# Reading substitutions in a minibinder for a Streptomyces amidohydrolase

The target is an amidohydrolase family protein from Streptomyces.

Target sequence: PGAGGPPGVTVPGVPNFLCDFLLDTTRAAANMIRNRTLDRFPNLSVILPHGGGFLPHIATRLEAFAGSFDPPVDPAVVRDHLHRFYYDTAGPMSPAGTLLATVDPARILFGSDWPACPADVVTDVAVPALAADPALTPALRRAVNRENALRLMPRLVRA

Starting binder: MEEEEEEFDPPDEDEDSEIFRAFLKFLREMRETNPTFSAFRVKYPKDILVFAATFGNSYMYVVLS

Predicted structure:
């Protein structure tokens, strides 16, 4: 088979970011899984944009085909990395249920201008949008909106 | 007034810690196998150590802790 061109096929009239950005997020995460990045560099926390791209959606596929990686990957490494990545909500995510079913809710971060989002923007824009999401309980909304980021970056609280 | 390098500054004394050295090793290894990989420091109002990193058409944030 011939060498491919750049990743992603362009479709006239369909902006490339709709699919290609999410696909490259997924590829970056798969590359880190293959390299066992989070095991080798335990002080790094990685926040994947756009809910992790397609990564949570294909979690079962990655695990089932972990032996097809070159070199082969232990399926447990796939599961572990999936649970150790952080996932932001930057840009509209759909479906939220797929993310919540696959990843630890404590690793979901509100993705707009976190963590520098001014309090009035949070109150007037971000919190109402989270409140409207039927997949989020009140506790999950608080975690996603604020508490998860503070656990990752405790200096956000300092005066 | 001094100008800083656009892509990646030399580390400050706080950035010479074991954690920052591990991060520099991570960056070197990623660039050796992924030529489109690059990273630059993102300043937050509270001086949190966060880097934006690019991979092809994607990005991610890397937090040092």
């Amino acid at each position: 088979p011939g060498a491919g061109g750049p990743p992603g096929v362009t479709v006239p009239g369909v902006p490339n970011f709709l699919c290609d950005f999410l696909l490259d997020t997924t590829r970056a995460a798969a590359n880190m899984i293959r390299n066992r990045t989070l095991d080798r560099f335990p002080n790094l926390s990685v926040i994947l944009p756009h809910g992790g791209g397609f990564l949570p959606h294909i979690a079962t596929r990655l695990e089932a085909f972990a032996g097809s990686f070159d070199p082969p990957v232990d399926p447990a490494v796939v599961r572990d990395h999936l649970h150790r990545f952080y996932y932001d909500t930057a840009g509209p995510m759909s479906p939220a249920g797929t993310l919540l079913a696959t990843v630890d809710p404590a690793r979901i971060l509100f993705g707009s201008d976190w963590p520098a989002c001014p309090a009035d923007v949070v109150t007037d824009v971000a919190v109402p949008a989270l409140a409207a999401d039927p997949a989020l309980t009140p506790a999950l909304r608080r975690a996603v909106n604020r508490e998860n980021a503070l656990r990752l970056m405790p200096r956000l609280v300092r005066a | 007034m001094e100008e800083e390098e656009e892509e990646f500054d030399p580390p400050d004394e706080d950035e010479d810690s074991e954690i920052f050295r591990a991060f520099l090793k991570f960056l070197r290894e990623m660039r050796e196998t992924n030529p489109t990989f690059s990273a630059f420091r993102v300043k937050y109002p509270k001086d949190i150590l966060v880097f934006a990193a690019t991979f092809g058409n994607s990005y991610m944030y890397v937090v040092l802790s």

All structures and binding changes here are computed predictions, not observations.

## K46D, I48Y and V63L

Do K46D, I48Y and V63L together favour or disfavour binding? They are predicted to do neither, so the starting design remains the baseline.

In a binder loop, D46 settles against target R155, which lysine only grazed. Y48 keeps isoleucine's contacts with target M153, R155 and L156 and adds hydrogen bonds to the target backbone. In the third strand, L63 preserves valine's contacts. Binder M60, however, loses target V46, so gains and losses may cancel.

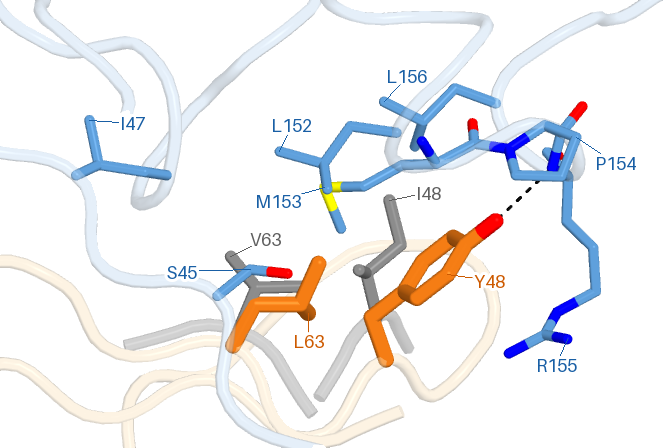
V63L and I48Y near target S45, L152, M153, R155 and L156, with old side chains gray, new ones orange and target residues blue. Only one of the repeated predictions is pictured each time, with dashes for its possible hydrogen bonds; only those that persist from model to model count as bonds in the text.

## P45L

Does P45L push affinity up or down? Down, in the prediction, and the baseline stays.

This loop proline has no lasting contact with the target, yet the leucine variant cannot be placed reliably. Contacts do not explain the loss; proline's rigid ring may help shape the loop.

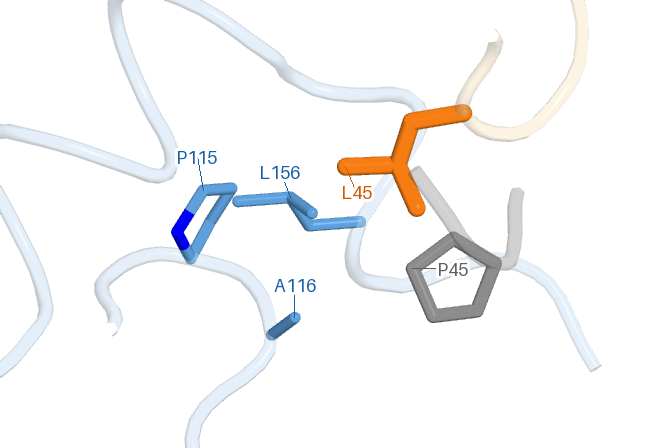
P45L, laid onto the earlier design's pose, near target P115, A116 and L156.

## V63E

What does V63E do to the interaction? It is predicted to loosen it, and is dropped.

Binder V63 pairs its backbone with target S45 and rests its side chain against target L152 and M153. With glutamate, the binding pose becomes uncertain. A charge is probably costly against these greasy neighbours, where leucine was tolerated in the first step.

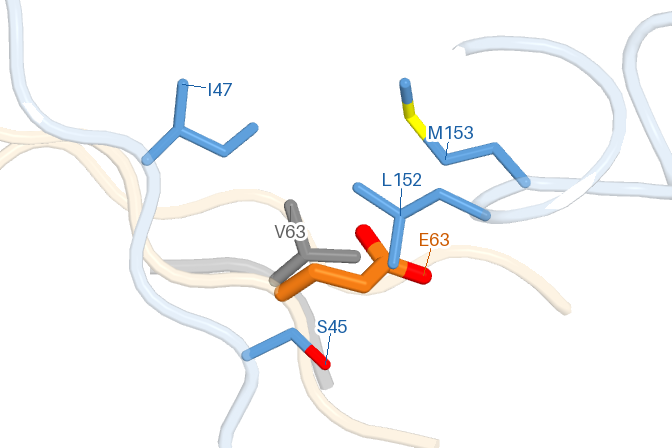
V63E near target S45, I47, L152 and M153.

## N34Y and V62A

Would N34Y with V62A strengthen the binder's grip? No, the modelled grip weakens, and neither is kept.

Binder N34, in a loop, only brushes target N31, while V62 in the third strand leans on target L44. The variant has no dependable pose. Alanine may give up useful hydrophobic contact, or tyrosine may crowd its surroundings; this step cannot separate the two.

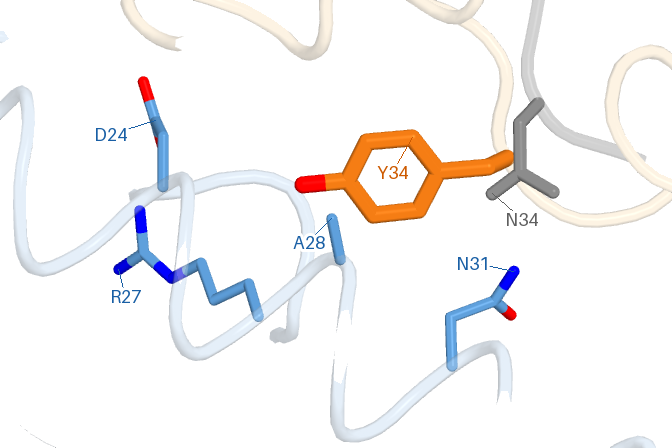
N34Y near target D24, R27, A28 and N31.

## S58P, Y59H and V63S

Do S58P, Y59H and V63S favour or disfavour binding? They are predicted to disfavour it, leaving the baseline unchanged.

All lie in the binder's third strand. S58 hydrogen-bonds to target T25, Y59 lies against target P49 and H50, and V63 covers target L152 and M153. The variant's placement is unreliable. Proline removes a hydroxyl and suits strands poorly, while histidine and serine offer less hydrophobic surface, so any could contribute.

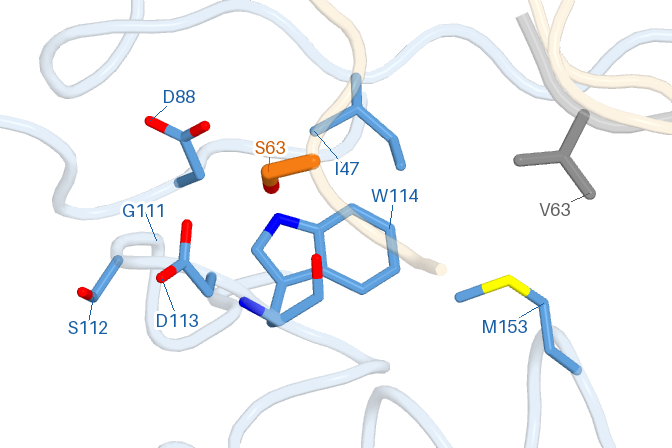
V63S, laid onto the earlier design's pose, with target residues including I47, D88 and M153.

## F26L

Does F26L move affinity up or down? The computed affinity goes down, so phenylalanine stays.

From the binder's helix, F26 nestles against target T37, F41 and L44. With leucine, no clear pose emerges. Both side chains are hydrophobic, which suggests that this patch also needs the ring's size or flat shape.

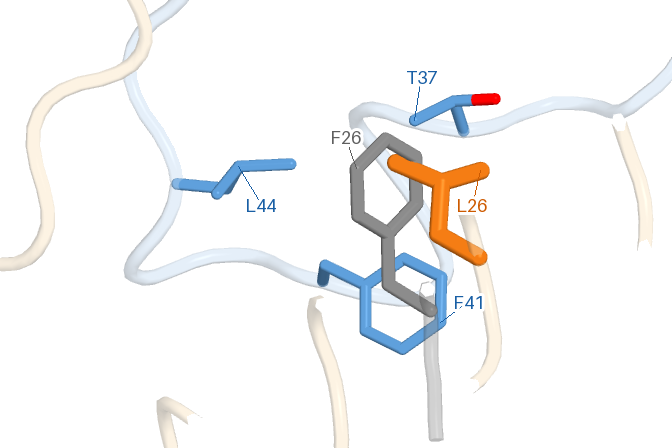
F26L near target T37, F41 and L44.

## T33Q and S65N

What do T33Q and S65N do to the interaction? They are predicted to tighten it, and both enter the baseline.

On the binder's helix, T33 had no regular partner, whereas the longer glutamine reaches target N35 with a hydrogen bond. At the binder's tail, N65 keeps the backbone hydrogen bonds that serine made with target N43. The new bond is a plausible cause, though neither substitution is tested alone.

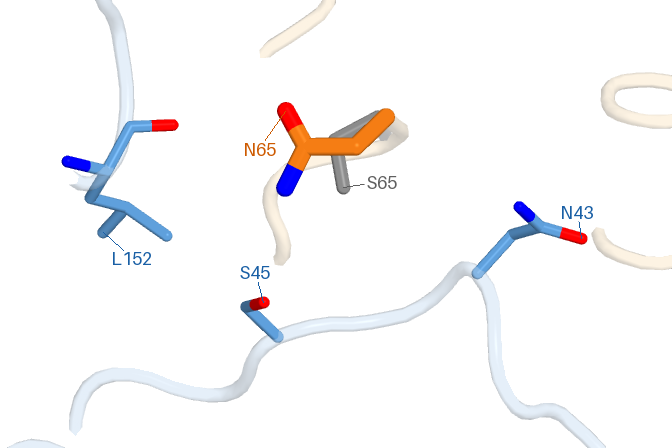
S65N near target N43, S45 and L152.

## I19P, F26Y and N57Y

Would I19P, F26Y and N57Y strengthen the grip? No, the predicted grip is far weaker, and the set is discarded.

In the baseline, helix residue I19 touches target N43, F26 occupies its largely hydrophobic patch, and loop residue N57 touches target F21 and hydrogen-bonds to D24. The variant cannot be positioned with confidence. Tyrosine might bury a hydroxyl at 26 or prove awkward at 57, and proline can disturb a helix, but no single cause is established.

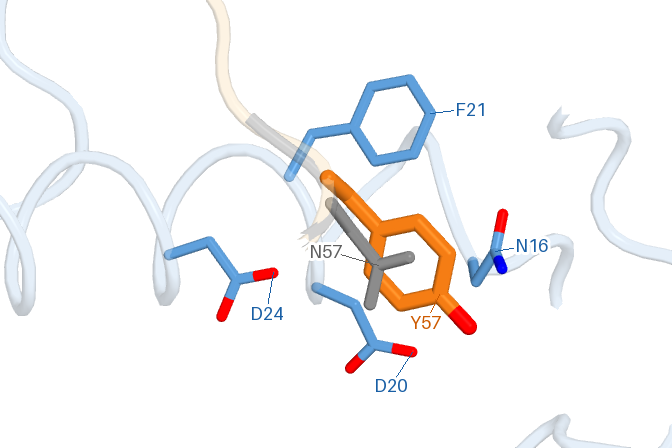
N57Y near target N16, D20, F21 and D24.

## A52E

Does A52E favour or disfavour binding? Neither, according to the model, so alanine stays.

At this position in the binder's second strand, neither side chain has a consistent target partner. The added charge presumably has little to attract or repel.

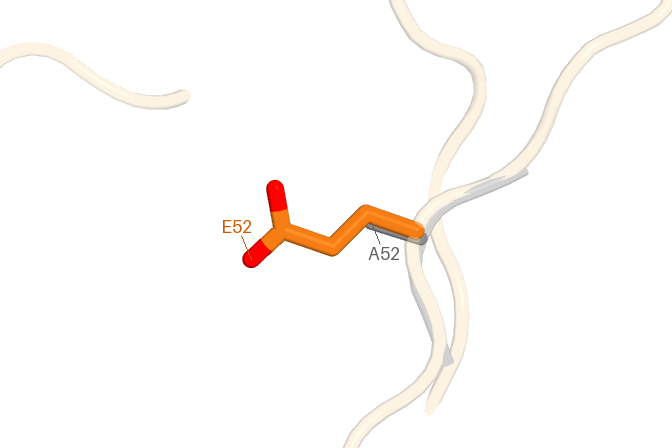
A52E, with no target residue close enough to be drawn.

## A22Q and K25Q

Do A22Q and K25Q push affinity up or down? Neither direction, the prediction suggests, and the baseline holds.

Both sit on the binder's helix. Q22 meets target F41 more fully than alanine did. Q25 keeps lysine's contact with F41 while removing a positive charge near target R40. Binder L64 also trades target L44 for N43. Sensible as the chemistry looks, it yields no clear gain.

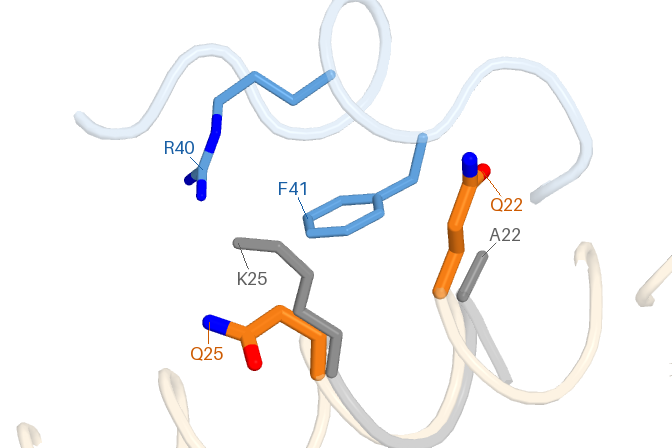
K25Q and A22Q near target R40 and F41.

## I19P, A22Q and K25Q

What do I19P, A22Q and K25Q together do to the interaction? They tighten it in the model, and all join the baseline.

P19 touches target N43 as isoleucine did, and Q25 again removes the like charge near target R40. Q22 now spreads across target F41, P42, N43 and L44, hydrogen-bonding to N43, backbone included.

Only proline distinguishes this from the previous step, so it makes the difference in this setting, perhaps by adjusting the helix so that Q22 sits better. Its earlier appearance with F26Y and N57Y shows why a group's result cannot be assigned to every member.

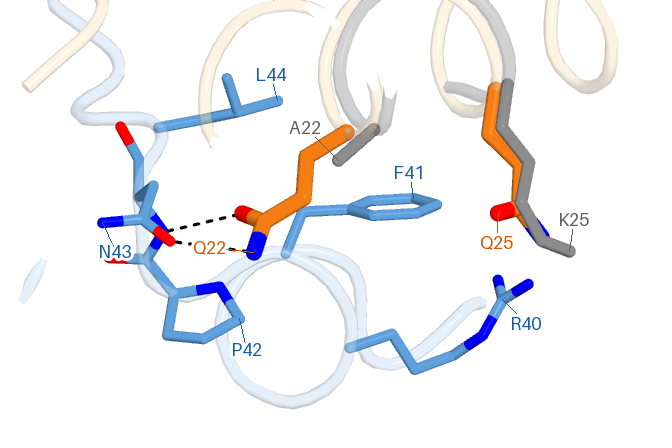
A22Q and K25Q near target R40, F41, P42, N43 and L44.

## N57R

Would N57R strengthen the grip? Yes, predicted binding strengthens, and arginine is carried forward.

This binder loop residue keeps its contact with target F21 and its backbone hydrogen bond to target D24. Arginine also reaches target D20 and forms a salt bridge. A long, positive side chain seems well matched to this acidic stretch of target helix.

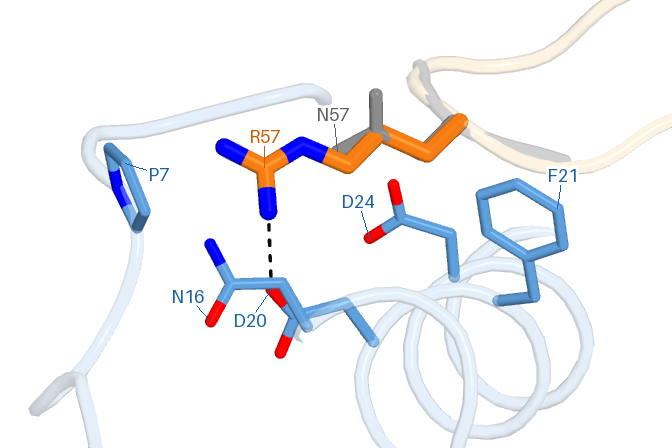
N57R near target D20, F21 and D24.

## M60F

Does M60F favour or disfavour binding? It is predicted to favour it, and becomes part of the baseline.

From the binder's third strand, methionine touched target M32 and V46. Phenylalanine keeps both and adds target A28, probably filling the hydrophobic space between target helix and strand more completely. Elsewhere, binder K46 gains contact with target A159, and binder V63 with target I47.

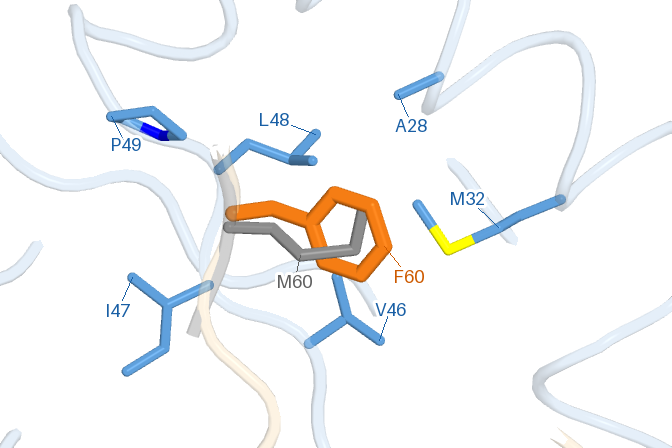
M60F near target A28, M32 and V46.

## F26L, D47R and F51L

Do F26L, D47R and F51L send affinity up or down? Sharply down, by prediction, and none is retained.

On the binder's helix, L26 still touches target T37, F41 and L44 but misses M32, which phenylalanine reaches in this baseline. In the loop, R47 loses the backbone hydrogen bond that aspartate made to target R155 and places a like charge beside it. Position 51, in the second strand, engages the target with neither side chain. Binder F55 and F60 also lose target R27 and A28, respectively. F26L was unfavourable alone, and repulsion may compound that loss.

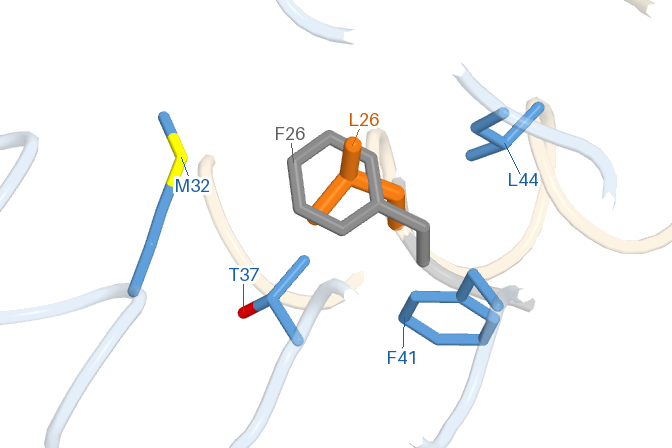
F26L near target M32, T37, F41 and L44.

## A52E on the updated baseline

What does A52E do to the interaction now? Nothing notable; the predicted interaction holds, and the baseline is unchanged.

This strand position still has no steady target partner. Binder K46 loses its contact with target A159, apparently at little cost.

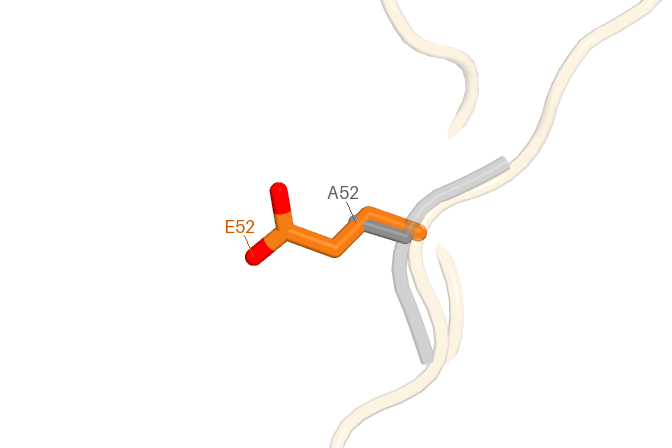
A52E, with no target residue near enough to appear.

## V50W, F55W and Y59L

Would V50W, F55W and Y59L strengthen the grip? No, computed binding stays roughly where it was, and they are not adopted.

In the binder's second strand, W50 loses valine's faint contact with target M153, while W55 keeps target A28 and N31 but loses R27. In the third strand, L59 only skims target P49, giving up tyrosine's contact with H50 and its hydrogen bond to D113. The contacts do not explain why these losses cost so little.

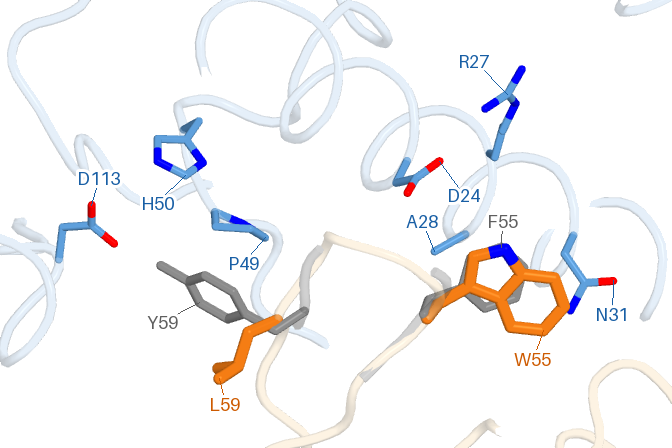
F55W and Y59L near target R27, A28, N31, P49, H50 and D113.

## What this target wants from a binder

The best design carries I19P, A22Q, K25Q, T33Q, N57R, M60F and S65N. It is predicted to bind far better than the start, with a confidently modelled interface.

Final binder: MEEEEEEFDPPDEDEDSEPFRQFLQFLREMREQNPTFSAFRVKYPKDILVFAATFGRSYFYVVLN

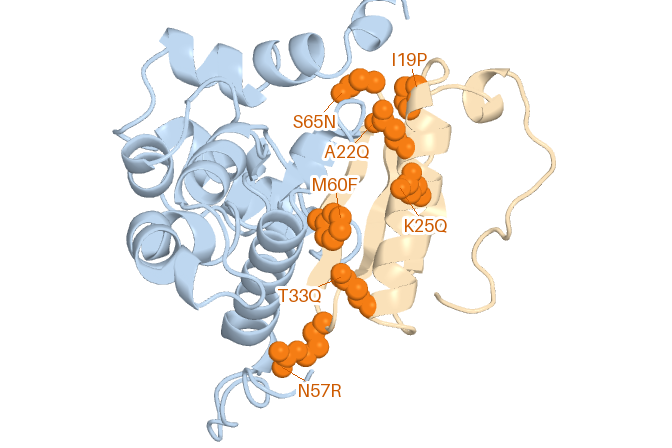
The whole final complex, with the target pale blue, the binder pale orange and side chains that differ from the start as orange spheres.

The predictions favour a binder strand that pairs with the target's backbone, through Y61, V63 and N65 opposite target I47, S45 and N43. Hydrophobic side chains surround this pairing: phenylalanine at binder position 60 against target A28, M32 and V46, phenylalanine at 26 against target M32, T37, F41 and L44, and a nonpolar residue at 63 against target L152 and M153. Binder V62 and I48 add further hydrophobic contact.

Around that core, the model favours matched polar groups. Binder R57 pairs with target D20 and D24, and binder E29 with target R40. Binder Q33 reaches target N31 and N35, while Q22, accompanied by P19 and Q25, hydrogen-bonds to target N43.

The predictions argue against leucine at binder position 26 or 45, and against glutamate at 63. Less certainly, because these changes came in groups, they discourage arginine at 47, alanine at 62, proline at 58, and tyrosine at 26 or 57. Position 52 accepts either alanine or glutamate with little predicted effect.